# Shaping a nanobody against a bacterial UPF0102 protein

The target is GYA72_05370, a bacterial protein of the UPF0102 family, or possibly one domain of it. The binding site centers on a helix and a neighboring strand with its turn.

Target sequence: MENKSKILTGKKGEKIAIEYLKKNGYHIKEINFRCPLGELDIVAREKKTIVFVEVKTRYSIKSGYPEQSVNFRKQRKLSQLAQWYMQKNKITEQSARFDVVAITLDKQCVDIKLIKNAFDFID

Starting nanobody: DVQLVESGGGLVQPGGSLRLSCAASGRTDSIGAMGWFRQAPGKAREFVVAIVFDEILNDAVSLEGRFTISRDNAKNTVYLQINSLRPEDTAVYYCASLGGGRYSPETMRERADYWGQGTLVTVSS

Residues are numbered sequentially along each chain, not by an antibody scheme. The helix presents target Lys12, Lys15, Ile16, Glu19, Tyr20 and Lys23, and the strand and turn run from Leu105 to Ile112. The nanobody approaches with its binding loops, CDR1, CDR2 and CDR3.

All structures and binding effects described here are computed, not measured. Every mutation is in the nanobody, and each mutant is compared with the current lead, the best design up to that point.

## The helix face and the surrounding loops

What does F53V do in CDR2? It is predicted to boost binding. Binder Phe53 lies across target Ile16, Glu19, Tyr20, Lys23 and Ile112, whereas valine covers a smaller patch at Lys15, Ile16 and Glu19. Binder Arg71 gains a salt bridge to target Glu19, and binder Ser104 meets target Cys109, suggesting that the smaller side chain lets the nanobody settle differently. This mutant becomes the current lead.

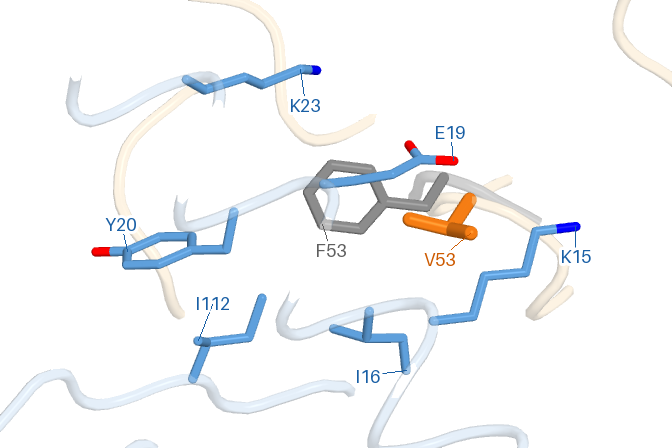
F53V is shown with the old side chain in gray, the new one in orange and target residues, including Lys15, Ile16 and Glu19, in blue. Each close-up shows one of several predicted models, with close polar atoms joined by dashes; the text counts only contacts that most of the models share.

How does I31K fare in CDR1? Predicted affinity falls sharply. Binder Ile31 makes a backbone hydrogen bond to target Lys23, but the mutant cannot be placed reliably on the target. A long, charged side chain may fit poorly here, though there are no dependable contacts to confirm this.

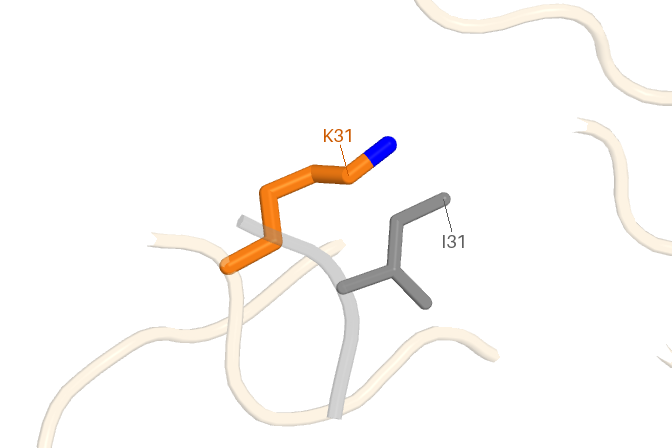
I31K is shown with no target residue near enough to be drawn.

What follows from Y103R+P105A in CDR3? Predicted affinity decreases steeply, and no convincing complex emerges. In the current lead, binder Tyr103 forms a backbone hydrogen bond with target Val110, and binder Pro105 rests against target Gln108. Losing the aromatic ring or the rigid proline could unsettle this stretch, but the pair does not reveal which matters.

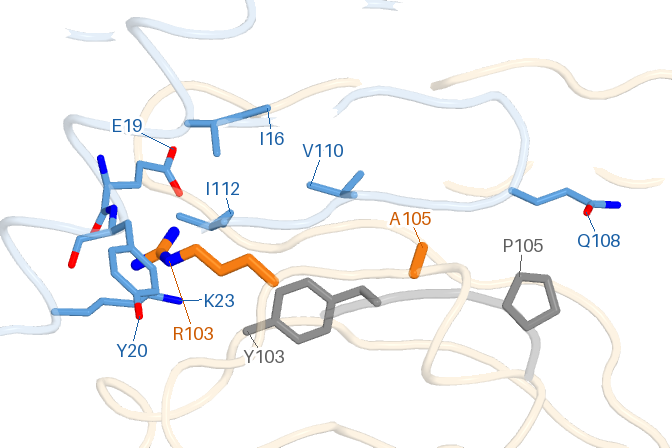
Y103R+P105A is overlaid on the earlier pose, near target Gln108, Val110 and Ile112.

And S30G+V53F+N58D, across CDR1 and CDR2? The combination is predicted to diminish binding. Binder position 30 has no lasting contact either way, and Asp58 gives up the faint contact of Asn58 with target Lys107 and Gln108. Phenylalanine again reaches target Lys23 and Ile112, while the contacts gained by binder Arg71 and Ser104 disappear. That fits a preference for valine at 53, although the other mutations may contribute.

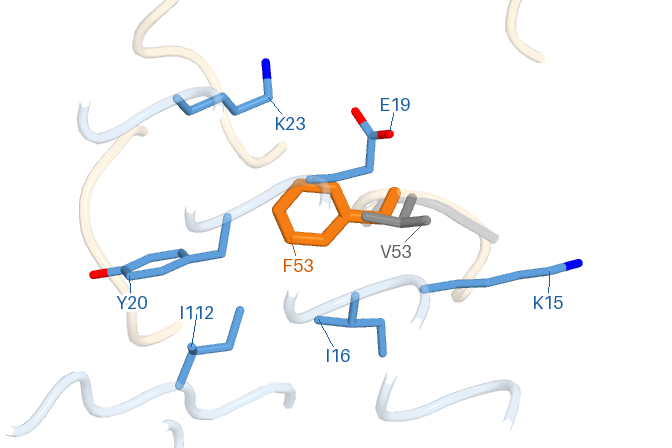
V53F is shown among target Lys15, Ile16, Glu19, Lys23 and Ile112.

What happens with L57Y+G101R, in CDR2 and CDR3? Predicted affinity falls a long way, leaving no trustworthy binding arrangement. Before the change, binder Leu57 touches target Cys109, and binder Gly101 makes a backbone hydrogen bond with target Ile112. Both replacements add bulk close to the strand, so either might crowd it.

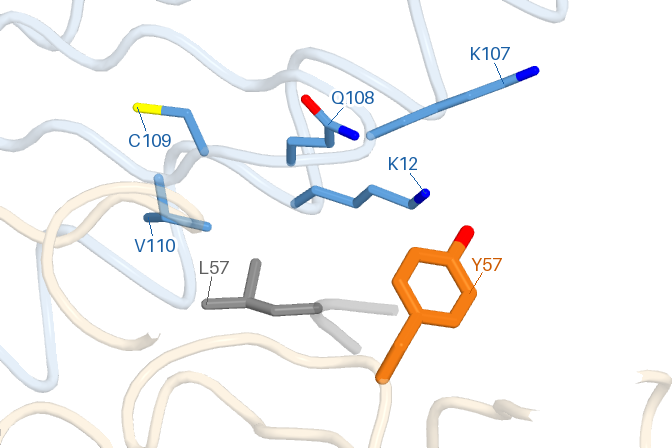
L57Y is superimposed on the earlier pose beside target Gln108, Cys109 and Val110.

What is the effect of G32K in CDR1? It is predicted to diminish binding greatly. Binder Gly32 only grazes target Lys23, and the mutant's position on the target is uncertain. Lysine could bring like charges together, or the loop may need a backbone shape that glycine adopts more easily.

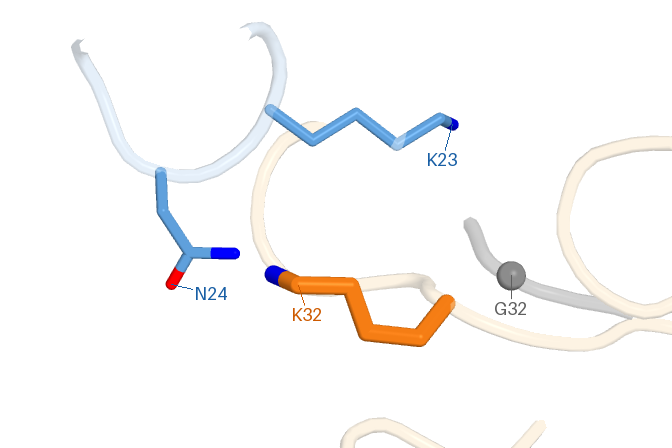
G32K is shown near target Lys23 and Asn24.

## Between the strand and the helix

How does E55Y+R102V+Y103M perform, spanning CDR2 and CDR3? Predicted affinity decreases. Binder Tyr55 trades the salt bridge from Glu55 to target Lys12 for packing on Leu105 and Asp106 and hydrogen bonds to the backbone of Asp106 and Lys107. Binder Val102 touches target Cys109 and Asp111 but cannot keep arginine's salt bridge to Asp111.

Binder Met103 retains the backbone bond to target Val110 and touches Ile112, yet binder Gly101 loses its own backbone bond to Ile112. Weaker pairing along the strand may outweigh the new contacts, though no single mutation can be blamed.

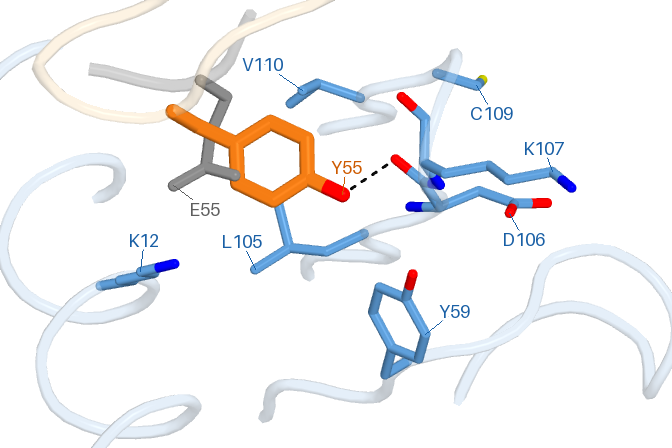
E55Y is shown with target Lys12, Leu105, Asp106 and Lys107.

What about L57E alone, in CDR2? Predicted affinity drops sharply, and the complex is no longer modelled with confidence. Binder Leu57 offers target Cys109 a nonpolar surface. Glutamate is costly to draw out of water, so the position probably favors a hydrophobic side chain, even with target lysines nearby.

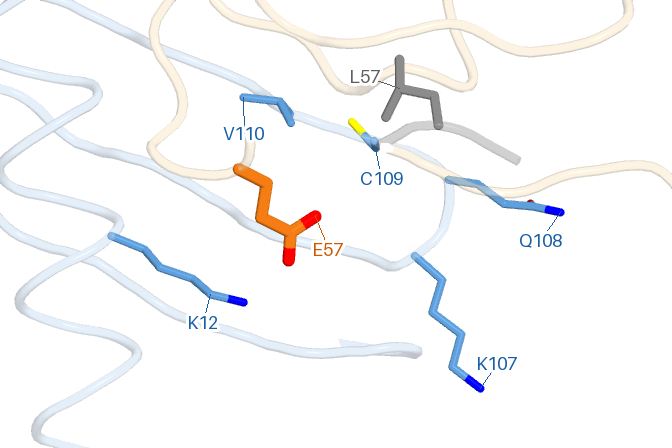
L57E is laid onto the earlier pose near target Lys12, Lys107 and Cys109.

How does I31K+V53K+S104R, with a mutation in each loop, turn out? It is predicted to diminish binding severely, with no reliable placement on the target. The mutations add positive charge where binder Ile31 meets target Lys23, Val53 meets the helix and Ser104 meets target Cys109. Repulsion from the lysine-rich helix is plausible, but I31K alone already causes a large predicted loss, so little can be said about the other two.

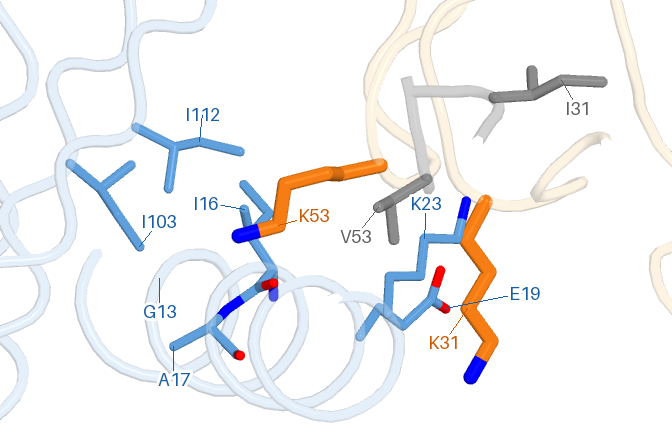
V53K and I31K are overlaid on the earlier pose, with target Ile16, Glu19 and Lys23.

What comes of V52F+V53T in CDR2? Predicted affinity falls steeply. Binder Phe52 extends valine's contact with target Val110 to Ile16 and Ile112, while binder Thr53 keeps Glu19 but loses Lys15 and Ile16. The ring may push its neighbor away from the helix, or threonine's hydroxyl may suit Ile16 less well than valine's methyl group.

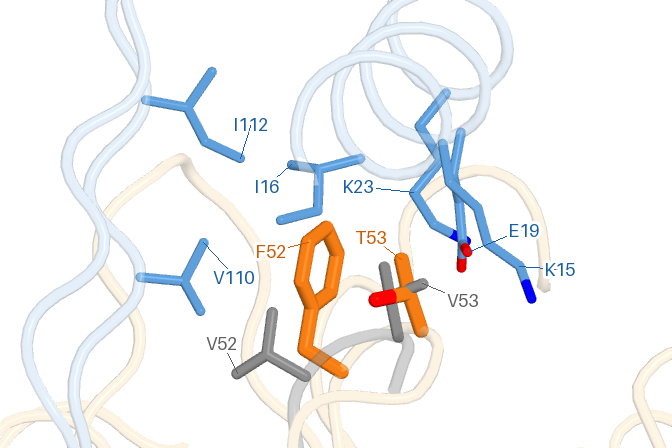
V52F+V53T is shown with target Ile16, Glu19, Val110 and Ile112.

## Around target Lys23 and Asp111

What does I31T+R102Y bring to CDR1 and CDR3? Predicted affinity rises. Binder Thr31 only brushes target Lys23, without the earlier backbone hydrogen bond. Binder Tyr102 gives up the salt bridge to target Asp111 but lies against both Asp111 and Cys109, and its broad ring may cover the strand well.

Elsewhere, binder Arg71 loses its salt bridge and sits near the like charge of target Lys23, and binder Ser104 leaves Cys109. The contacts therefore explain the predicted gain poorly, and neither mutation can take sole credit. Both are carried into the current lead.

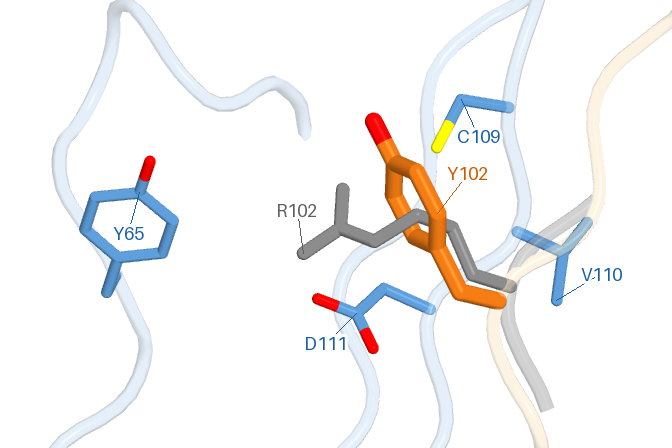
R102Y is shown beside target Cys109, Val110 and Asp111.

What happens when T31E follows in CDR1? Predicted affinity decreases greatly. Like threonine, binder Glu31 makes only glancing contact with target Lys23, and no salt bridge forms. The contacts do not account for the loss, but with I31K it suggests that either charge is unwelcome here.

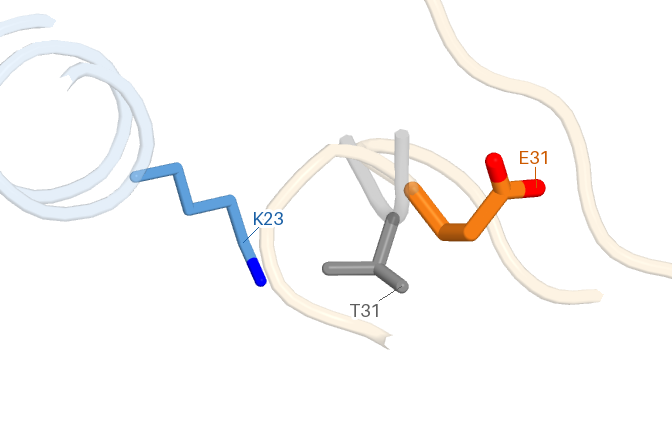
T31E is shown next to target Lys23.

And T31W at the same position? It is predicted to diminish binding by a wide margin. Binder Trp31 does press against target Lys23, which threonine hardly reaches, so the contacts alone give no reason for the result. Lysine, glutamate and tryptophan are all longer than threonine, which points to a possible size limit in this loop.

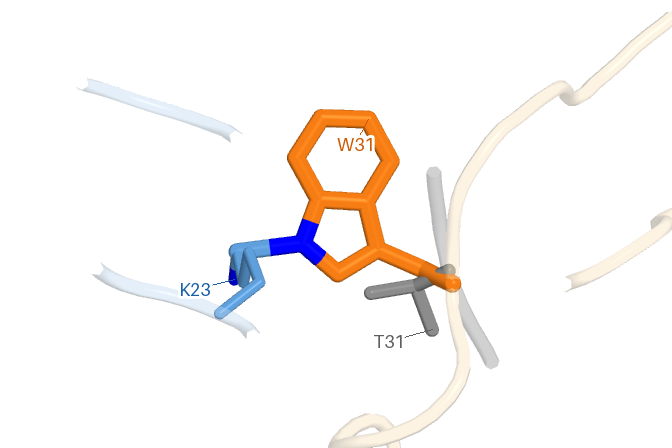
T31W is shown alongside target Lys23.

## The strand, its turn and the rim of the site

What is the result of E55H+L57I+G101S, in CDR2 and CDR3? Predicted affinity increases. Binder His55 leaves target Lys12, keeps Val110, packs against Leu105 and hydrogen-bonds to the backbone of Asp106. Binder Ile57 spans target Gln108, Cys109 and Val110, where leucine in the current lead reaches only Gln108. Binder Ser101 preserves the backbone bond to target Ile112 and adds packing on Ile112 and Tyr20.

Nearby, binder Asn58 gains a backbone hydrogen bond with target Lys107 and binder Asp59 a hydrogen bond to Gln108, while binder Asp54 loses its packing on target Lys15. A closer fit around the turn probably outweighs the lost salt bridge to Lys12, though the individual contributions are unknown. All three mutations join the current lead.

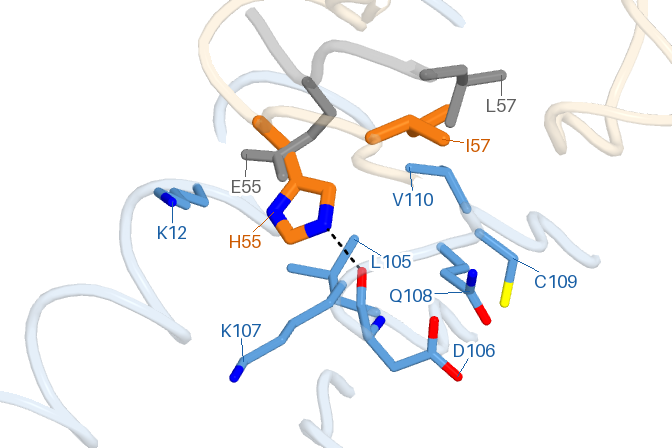
E55H and L57I are shown with target Lys12 and the stretch from Leu105 to Val110.

How does H55L+Y102K+Y103M fare in the same loops? Predicted affinity falls sharply. Binder Leu55 touches target Lys12, Leu105 and Val110, but its side chain cannot hydrogen-bond to Asp106. Binder Lys102 keeps target Asp111, without a salt bridge, and loses Cys109, while binder Met103 preserves the contacts with Val110. Binder Asp29 gains a salt bridge to target Lys23 and binder Thr31 meets Glu19, but these apparently cannot make up for replacing the three rings.

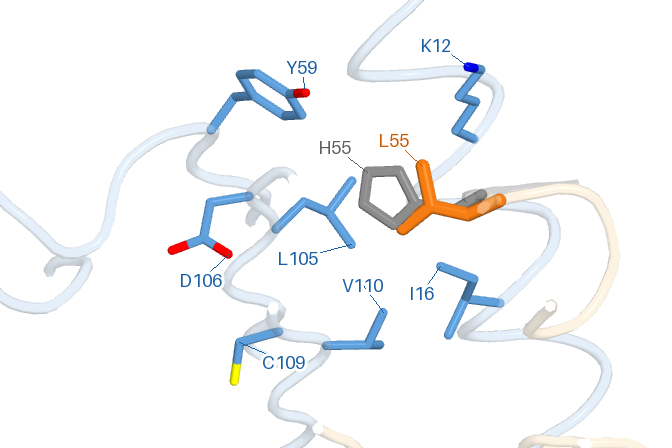
H55L is shown among target Lys12, Leu105, Asp106 and Val110.

What does Y103K do by itself in CDR3? A large decrease in affinity is predicted. Binder Lys103 keeps the backbone hydrogen bond with target Val110 but loses tyrosine's packing against it. This isolates the side chain and suggests that backbone pairing is not enough. Every mutant with arginine or methionine here also fares worse, consistent with a preference for the ring.

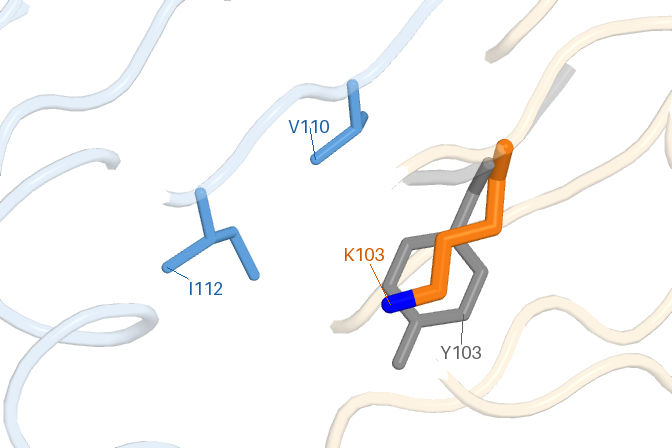
Y103K is shown near target Val110 and Ile112.

How does T28E+T31S+P105A compare, across CDR1 and CDR3? Predicted affinity is essentially unchanged, and the current lead stays. Binder Glu28 turns a faint contact with target Lys23 into a salt bridge, binder Ser31 grazes Glu19 instead of Lys23, and binder Ala105 has less contact with target Gln108 than proline does. These effects may be small or may cancel. Since P105A is tolerated here, Y103R is the likelier cause of the earlier loss with Y103R+P105A.

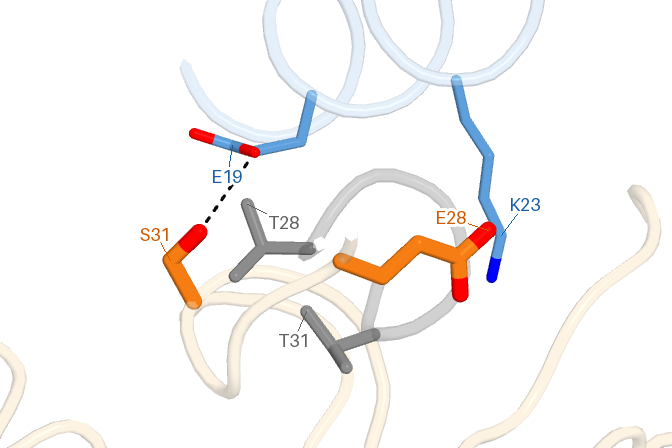
T28E and T31S are shown near target Glu19 and Lys23, with the old binder laid onto the new pose.

What does N58E change in CDR2? Predicted affinity holds about steady, so the mutation is not kept. Binder Asn58 and Glu58 make the same backbone hydrogen bond with target Lys107. That bond does not involve the side chain, which probably explains the tolerance.

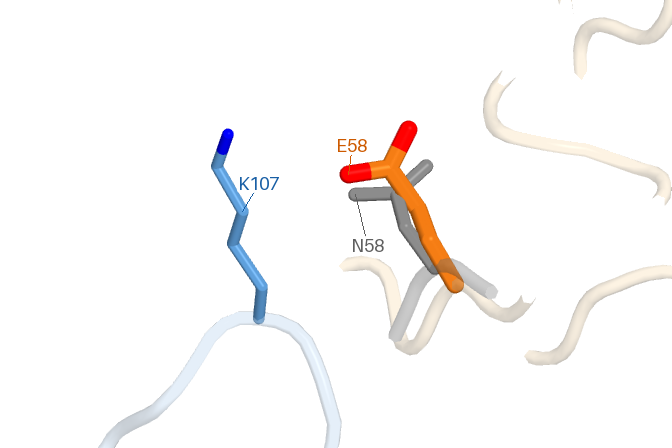
N58E is shown beside target Lys107.

## What this target wants from a binder

The best design overall carries I31T+F53V+E55H+L57I+G101S+R102Y. Its predicted affinity is far higher than that of the starting nanobody, and its interface is modelled with confidence.

Final nanobody: DVQLVESGGGLVQPGGSLRLSCAASGRTDSTGAMGWFRQAPGKAREFVVAIVVDHIINDAVSLEGRFTISRDNAKNTVYLQINSLRPEDTAVYYCASLGGSYYSPETMRERADYWGQGTLVTVSS

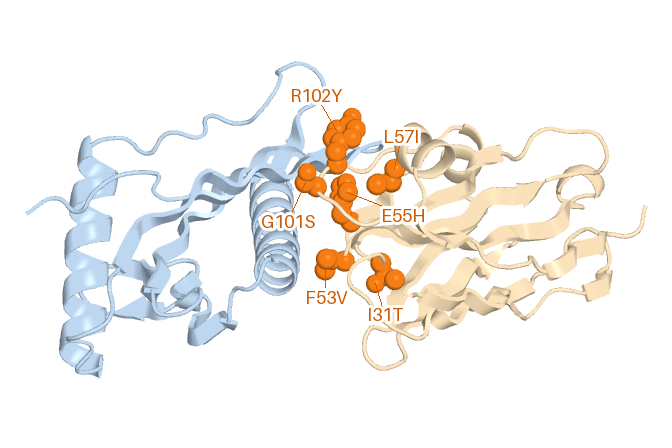
The whole final complex is shown with the target in pale blue, the binder in pale orange and the side chains that differ from the start as orange spheres.

The predictions favor a binder that pairs with the target's strand and turn, with backbone hydrogen bonds from binder Ser101 to Ile112, Tyr103 to Val110 and Asn58 to Lys107. Around these, they favor a small side chain at 101, aromatic rings at 102 and 103, aliphatic residues at 52 and 57, and histidine at 55, which both packs and hydrogen-bonds. Binder Asp59 and Pro105 meet target Gln108. On the helix, they favor compact, nonpolar Val53 beside Asp54, which forms a salt bridge to target Lys15, and a modest, uncharged residue at 31.

The support is clearest for Val53, Tyr103, an uncharged residue at 57 and the limits at 31 and 32, because single mutations test them. The other preferences rest on combinations or on modelled contacts. The predictions argue against charge or bulk at 31, lysine at 32, glutamate at 57 and replacing Tyr103. They also give little reason to chase salt bridges, since a close fit along the strand appears to matter more.